Client: The site on this bacterial dockerin domain-containing protein is largely a patch of phenylalanine, leucine and valine side chains, with a few charges nearby. How does a binder cover so much nonpolar surface when it offers so little for hydrogen bonds to aim at? I'm starting from a minibinder of 69 residues in three helices.

Target: MFVVNGNTGAGDRLDILEIALTTTVSGTVTLGDFVGDVTAVPVVLEVRNPGEPTPIETYVVRLNSTGGYEFTTSLQGTYDIAAKASHWLRQIIPNVTLAGAPVNLNFTLINGDVNGDNEVSLGDFAALVAAFGTAPGDGGWNPNADLDGDEEVGLSDFGILVRSFGLQGDE

Starting binder: QKEEDRKIARAIIRRMLKMMKEKMKEMLKRKGYSEKEIEKMEKTFDEYAEEFMKKLTDDDLDEIMKLIQ

A model of the two together, with the target as the first chain:
Amino acid sequence: MFVVNGNTGAGDRLDILEIALTTTVSGTVTLGDFVGDVTAVPVVLEVRNPGEPTPIETYVVRLNSTGGYEFTTSLQGTYDIAAKASHWLRQIIPNVTLAGAPVNLNFTLINGDVNGDNEVSLGDFAALVAAFGTAPGDGGWNPNADLDGDEEVGLSDFGILVRSFGLQGDE
Amino acid sequence: QKEEDRKIARAIIRRMLKMMKEKMKEMLKRKGYSEKEIEKMEKTFDEYAEEFMKKLTDDDLDEIMKLIQ
């Protein structure tokens, strides 16, 4: 049990203890079937109690040019870590121990979730059809239907949707 | 009744796919693609469309029919 003695200057002991008990989680998020600018895609990372869908902590991270990310947490214990990005399905890595030692977690997200409902289904197909043949500035343009990030909704995006059709992200 | 509804749903999807393909071909022609290049991309489209139709479940087809009715 720690006793906090939060006085001026020398009394910042709680801040020191929190830093000493923090865990750095780092790794890569590979955005599947994507040739666009990965640094422009926010990734939402959630720390969850095992098997529970409600996050305890949420971090929105920016990827570097190779898909690298990092966040720090003061949580201690065993947790599930979820990663989700716009038109990619959620992936959950279960039973991650956060105990101060650095943790490396690598995610590979499946593309095709056009409408963001965490599955690739007819709703996503309908949204792709509605945007098909468009580029930025056109009527009907939907950036989430531009699955590979080449700034055109076309054949490559249809191929991605077909490959992923019927898949559901982790809950 | 459901079998007939599902045939209708498949026909609707095939029509949507045909419209997509024709739009793709028109865009490629405007961009100056050769007839040979367009033919190759049309073949790829047809392969994707065939795979898509194979992945449609009875539940998917029933869902389409609910939206129409």

Consultant: We can judge each variant against its parent, the best design up to that point. All structures and binding effects here are computed, not measured.

Client: Take M20W, M41K and A49V together. The binder's M20, in helix 1, lies against the target's F125, V129, F132 and F158. In helix 2, M41 meets target L155 and A49 grazes F158. Is predicted binding stronger or weaker?

Consultant: Much weaker, and no reliable bound arrangement emerges. Tryptophan may be too bulky for the space that flexible methionine fills among those side chains, though either of the other substitutions could contribute.

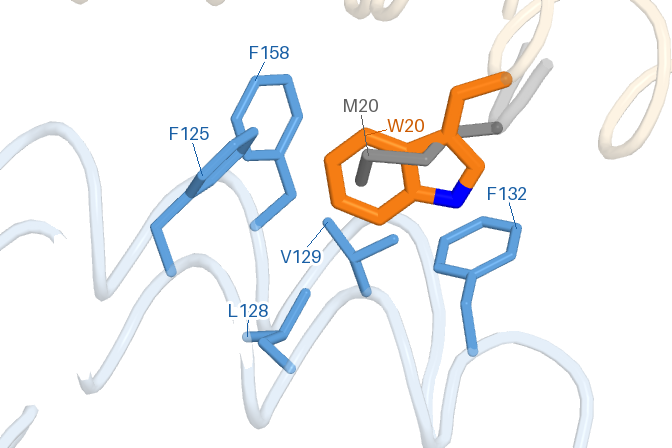
M20W beside target F125, V129, F132 and F158, with the old side chain gray, the new one orange and target residues blue. The close-ups each come from a single predicted structure, whose polar contacts are dashed; only those that persist from model to model count as bonds in the text.

Client: The binder's K23, in helix 1, rests on target F132 and hydrogen-bonds to its backbone. E63, in helix 3, only brushes L122. Do K23R and E63Q improve predicted recognition?

Consultant: No, it worsens. R23 still touches F132, but its hydrogen bond moves to the backbone of V129, while Q63 stays marginal. Arginine's different reach may suit this spot less well, but the two effects aren't separated.

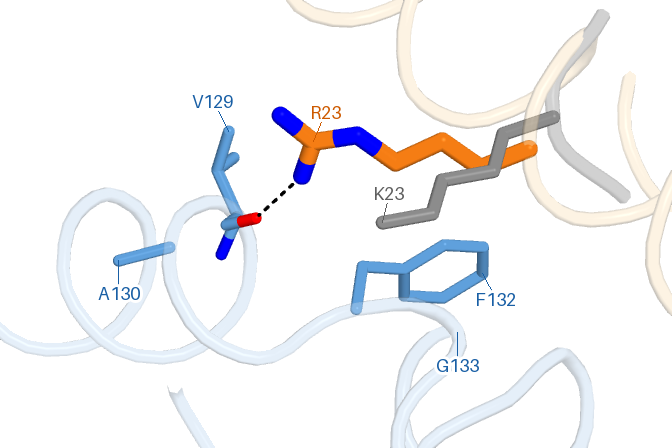
K23R with target V129, A130, F132 and G133.

Client: In helix 2, the binder's Y48 covers target L155, F158 and G159. K55 leans on F165 and hydrogen-bonds to the backbone of V162 and R163. Are Y48K and K55A predicted to help or hurt?

Consultant: They hurt badly, leaving no dependable model of the complex. A charge replaces a broad ring on nonpolar surface, and alanine cannot make lysine's side-chain hydrogen bonds. Either could be costly.

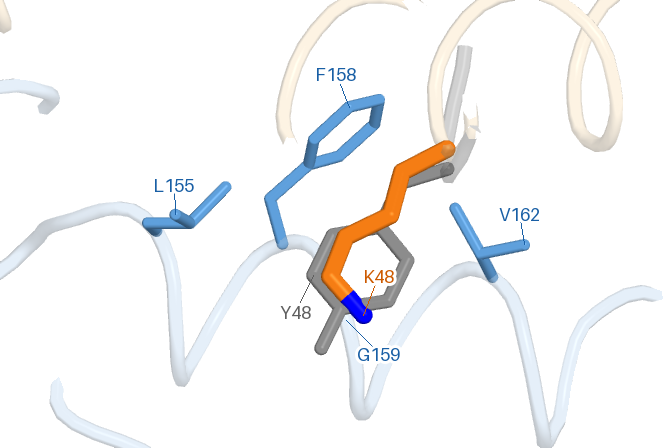
Y48K with target L155, F158, G159 and V162.

Client: What about A49G alone, where the binder's alanine skims target F158? Which direction does computed binding move?

Consultant: Upward, so this becomes the parent. G49 is just as marginal to F158, and the contacts don't explain the gain. Glycine usually destabilizes a helix, but losing the methyl group might let neighboring side chains settle better.

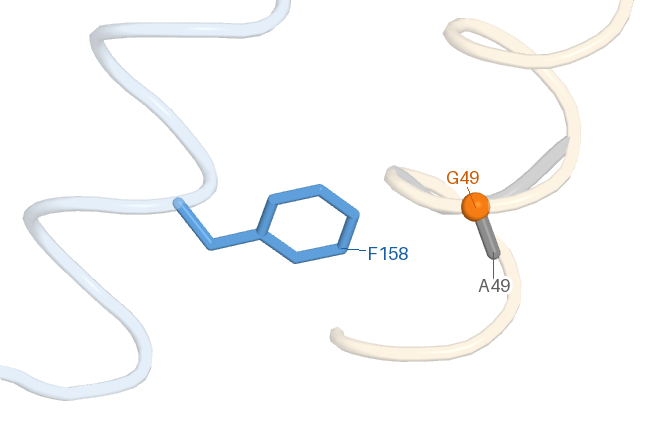
A49G near target F158.

Client: The binder's M16, in helix 1, touches target F125 and V129. F52, in helix 2, sits among F125, V162 and F165. Do M16R and F52Y push predicted affinity up or down?

Consultant: Far down, and the binder has no convincing placement. Both bring polar groups to nonpolar surroundings. Burying a charge or hydroxyl without a partner costs energy, which may be the trouble here.

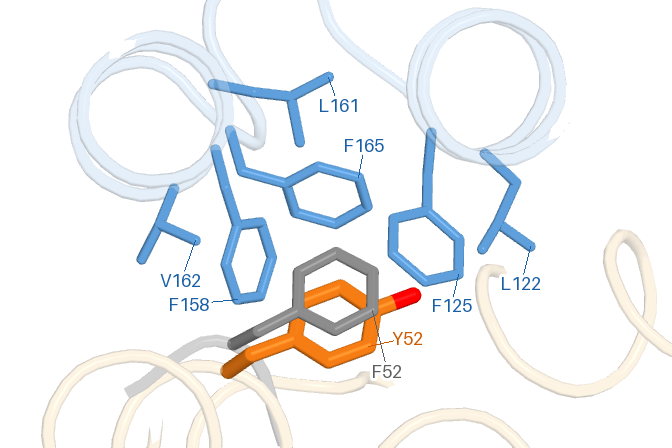
F52Y, laid onto the parent's pose, with target F125, L161, V162 and F165.

Client: Now M16F with G49E. The methionine contacts target F125 and V129, and the glycine lies at the fringe of F158. Should I expect stronger or weaker binding?

Consultant: Weaker, by prediction. F16 keeps V129 but loses F125, and E49 hardly reaches F158. A rigid ring may fit less well than methionine, or the added acid may be unwelcome near an aromatic face.

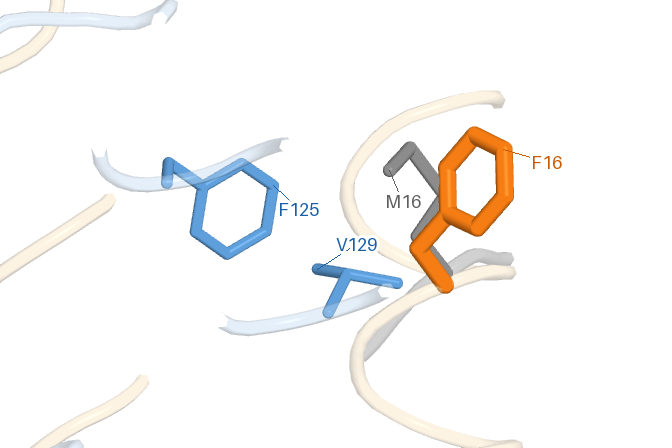
M16F with target F125 and V129.

Client: Y48V and F52L replace the binder's ring over target L155, F158 and G159, and its ring among F125, V162 and F165. Does modelled recognition improve?

Consultant: No, it worsens greatly, and the binder sits differently. V48 now meets F125, A126 and V129, while L52 meets V129, F132 and F158. Both remain nonpolar, so I infer that the original arrangement also depends on size and shape.

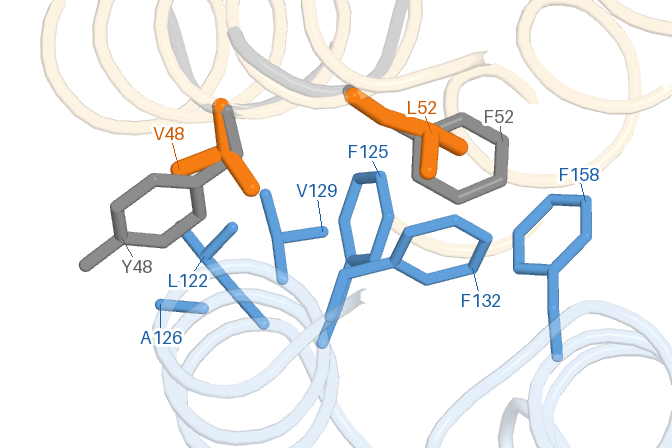
F52L and Y48V, with the old binder laid onto the new pose, beside target F125, A126, V129, F132 and F158.

Client: Consider M24L, K25R and M41R. In the parent, M24 of helix 1 and M41 of helix 2 both touch target L155, while K25 has no lasting target contact. Do they help or hurt in the model?

Consultant: They help, and all three carry forward. L24 reaches both F132 and L155, R41 keeps L155, and R25 stays off the target. The binder's M27 also picks up E152. Leucine may fit more snugly, and arginine's hydrocarbon stem can supply nonpolar contact, but no single substitution can take the credit.

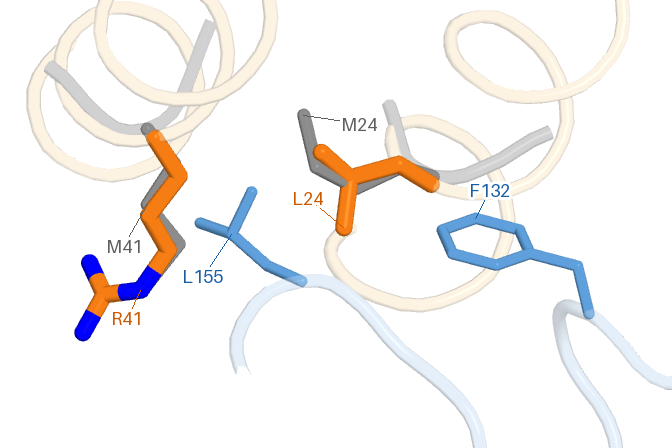
M24L and M41R with target F132 and L155.

Client: The binder's F52 contacts target F125, V162 and F165, and D60 in helix 3 contacts L122. With F52M and D60S, which way does predicted binding go?

Consultant: Steeply downward. M52 loses V162 while keeping the two rings, and S60 scarcely reaches L122. Contacts appear elsewhere, from binder I13 to L122, M16 to A126 and M27 to F132, but they evidently don't compensate. Methionine probably fills the site less completely than a flat ring, and shortening position 60 may add to the loss.

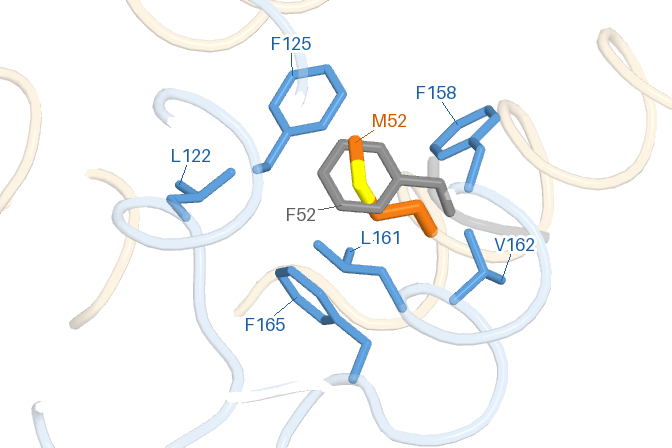
F52M with target F125, V162 and F165.

Client: Neither the binder's R6 in helix 1 nor its L67 in helix 3 makes a persistent target contact. What's your opinion of R6Y with L67M: computed affinity up or down?

Consultant: Up, and the pair enters the parent. Neither new residue holds a contact with the target either, so the interface offers no explanation. An effect on the binder's own fold is possible, but that's conjecture.

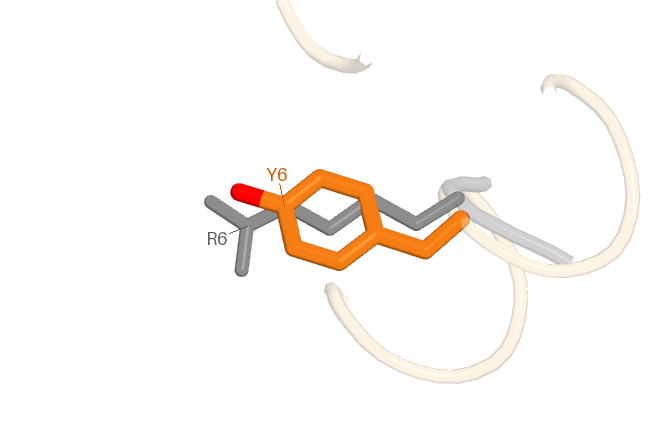
R6Y, with no target residue close enough to be drawn.

Client: Next come L17Y, K55R and D60P. The binder's L17, in helix 1, meets target F125 and F158. K55 bonds to the backbone of V162 and R163 and touches F165, and D60 now touches both L122 and F165. Is the prediction stronger or weaker?

Consultant: Much weaker. Y17 loses F125 and only grazes F158, and P60 retains just L122. R55 preserves the hydrogen bonds and lies along V162, R163 and F165, while binder I13 gains F125. I suspect tyrosine's bulk at 17, or proline disturbing helix 3, more than the arginine.

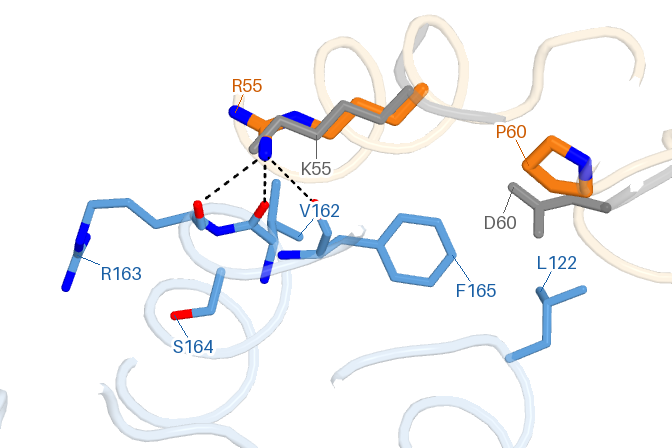
K55R and D60P with target L122, V162, R163 and F165.

Client: The binder's E63 rests against target L122 in this parent. Does E63Y confer better predicted recognition?

Consultant: No, it is essentially unaffected, and the parent stays. Y63 touches the same leucine and nothing new. This is probably an edge position, where a ring finds little extra surface to cover.

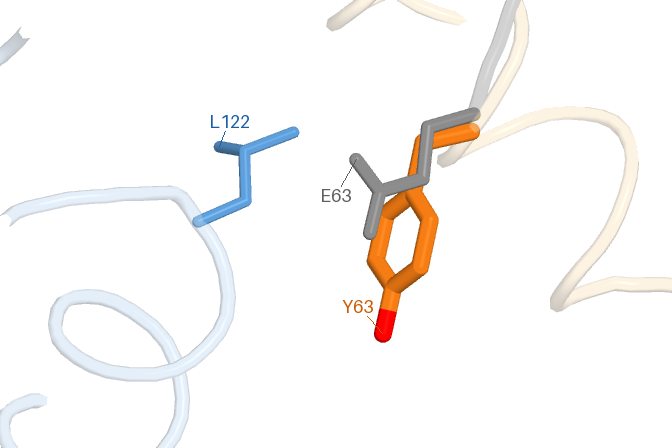
E63Y beside target L122.

Client: The binder's M27, in helix 1, contacts target G133 and E152. Y48 spans L155, F158 and G159, and F52 meets F125, V162 and F165. Are M27R, Y48F and F52V expected to help or hurt?

Consultant: They are predicted to hurt severely, with no trustworthy docking. Y48F removes only a hydroxyl, whereas F52V removes a whole ring, making it my main suspect. We can't tell whether arginine at 27 would pair with target E152.

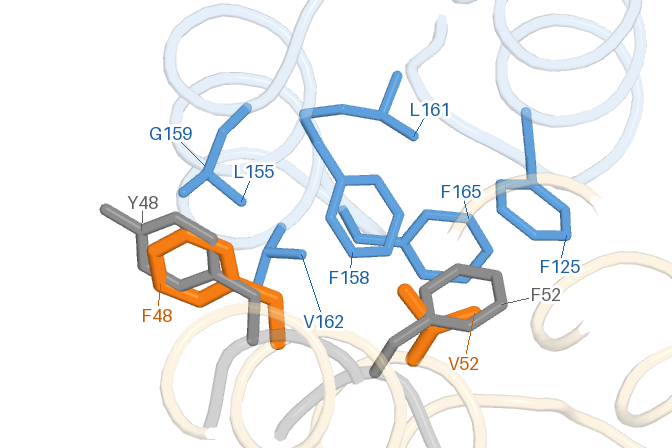
Y48F and F52V with target F125, L155, F158, V162 and F165.

Client: Try L17I, E51D and D60L. The binder's L17 touches target F125 and F158, E51 in helix 2 touches V162, and D60 touches L122 and F165. Is there a direction to any change in computed binding?

Consultant: No clear one, so they aren't kept. I17 holds only F125, D51 nearly loses V162, and L60 keeps both partners. Elsewhere, binder I13 gains F125, K55 loses its hydrogen bond to R163, and L56 loses F165. Each substitution may be tolerated, or gains and losses may cancel.

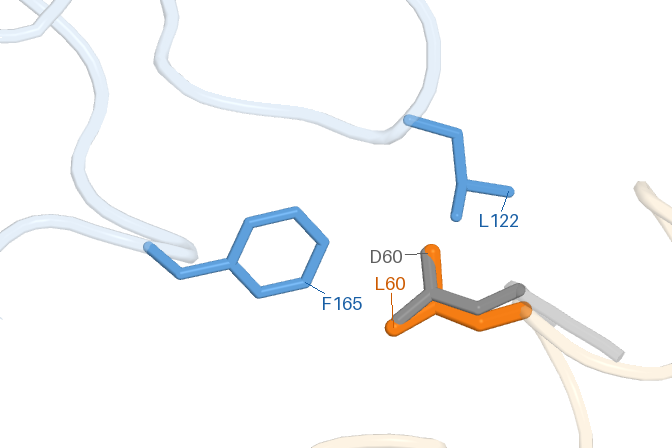
D60L with target L122 and F165.

Client: How about Y48H with F52V, again replacing the rings against target L155, F158 and G159 and against F125, V162 and F165? Is predicted affinity up or down?

Consultant: Sharply down, without a credible bound structure. Histidine is smaller and more polar than tyrosine, and valine likely leaves a gap. Both variants carrying F52V fare very poorly, though neither isolates it.

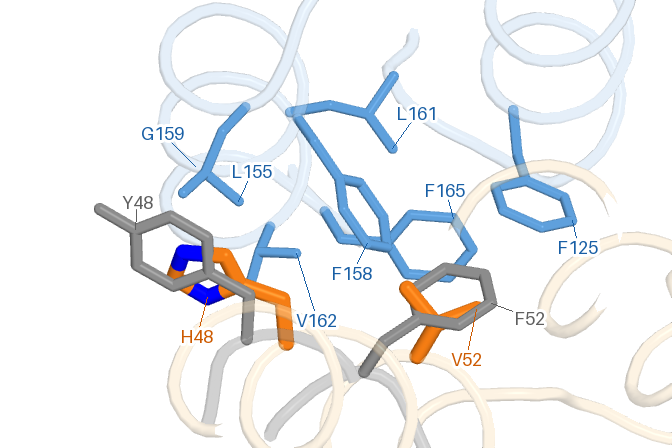
Y48H and F52V with target F125, L155, F158, V162 and F165.

Client: In helix 1, the binder's M27 lies against target G133 and E152, and R30 just brushes G133. With M27Q and R30E, is modelled binding stronger or weaker?

Consultant: Weaker. Q27 still touches G133 and adds a hydrogen bond to its backbone, but loses E152. E30 has no sustained contact, and binder L24 loses F132. An exposed hydrogen bond competes with water and may not repay the lost packing. Another negative charge near target E152 could also be unfavorable.

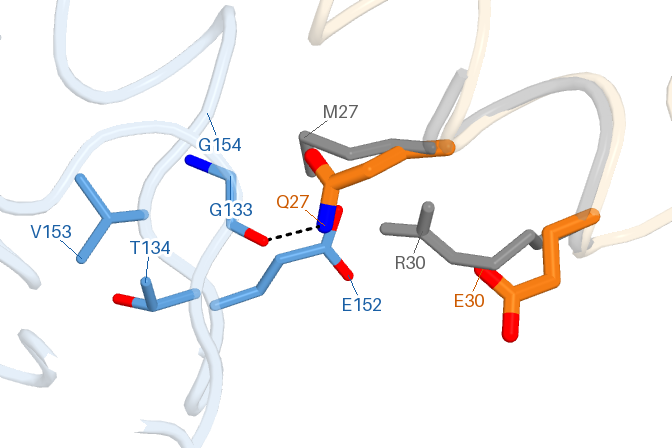
M27Q and R30E with target G133, T134 and E152.

Client: The binder's L17 contacts target F125 and F158, and F45 in helix 2 contacts L155 and F158. Do L17W and F45D improve recognition in the prediction?

Consultant: No, it becomes far worse, and the model can't place the binder with any certainty. Tryptophan may crowd position 17, as tyrosine may have, while aspartate puts a charge where a ring covered nonpolar surface.

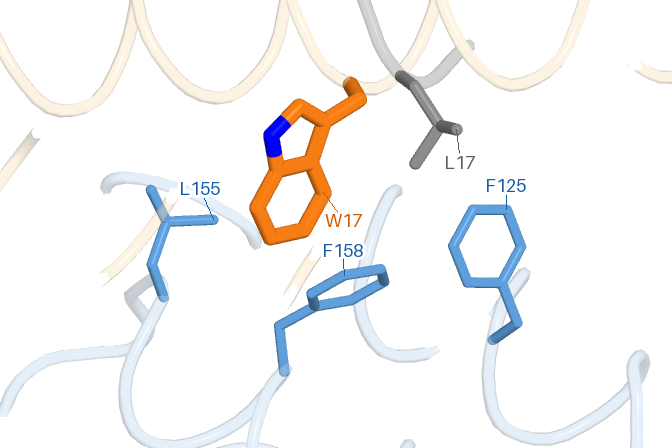
L17W with target F125, L155 and F158.

Client: Take F45Y, F52I and K55P, all in helix 2. F45 meets target L155 and F158, F52 meets F125, V162 and F165, and K55 touches F165 and bonds to the backbone of V162 and R163. Do they help or hurt computed binding?

Consultant: They hurt greatly, and no well-defined complex results. Possible causes include a buried hydroxyl at 45, the missing ring at 52, and a proline that removes lysine's hydrogen bonds and strains the helix.

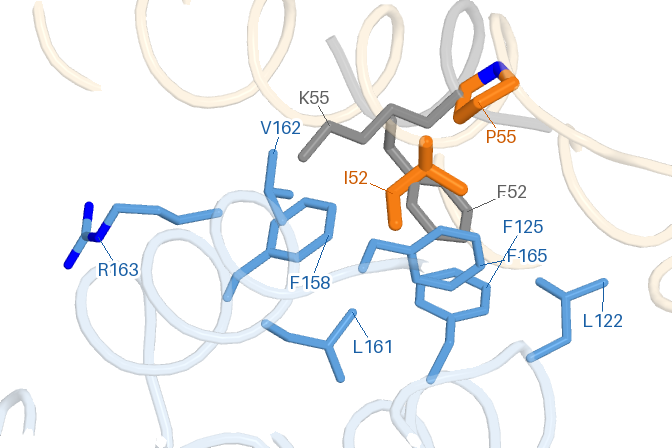
F52I and K55P with target F125, V162, R163 and F165.

Client: Which design comes out best overall?

Consultant: The one carrying R6Y, M24L, K25R, M41R, A49G and L67M. Its predicted binding is far better than the start's, and its interface is modelled with confidence.

Final binder: QKEEDYKIARAIIRRMLKMMKEKLREMLKRKGYSEKEIEKREKTFDEYGEEFMKKLTDDDLDEIMKMIQ

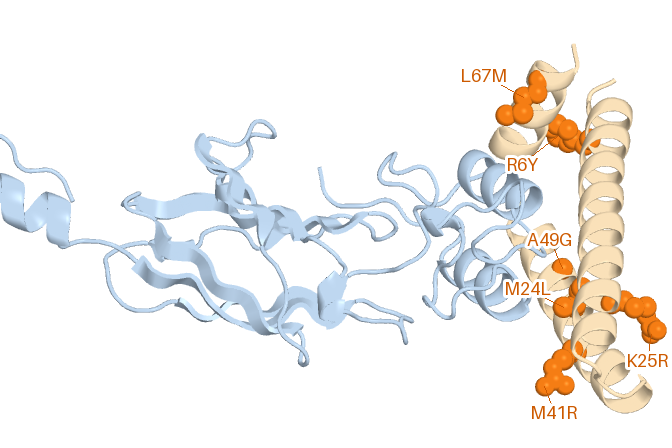
The final complex, with the target pale blue, the binder pale orange and side chains that differ from the start as orange spheres.

Client: So what does this target want from a binder?

Consultant: The predictions favor a closely fitted nonpolar face. From helix 1, that means flexible or medium-sized side chains, M16, L17, M20 and L24, over target F125, V129, F132, L155 and F158. From helix 2, they favor the rings of F45, Y48 and F52 across F125, L155, F158, V162 and F165. Every variant replacing one of those rings fares far worse, although each has other substitutions too. Glycine is preferred to alanine at 49.

Around the rim, the favored design has long side chains: K23 against target F132, M27 by G133, R41 against L155, K31 in a salt bridge with E152, and K55 bonding to the backbone of V162 and R163. Positions 60 and 63, near target L122, appear to allow some latitude.

The predictions argue against large rings at 16, 17 and 20, smaller side chains at 48 and 52, new polar groups within the nonpolar face, and proline at 55 or 60. Those cautions come from combined substitutions, so they are firmer as a pattern than at any one position.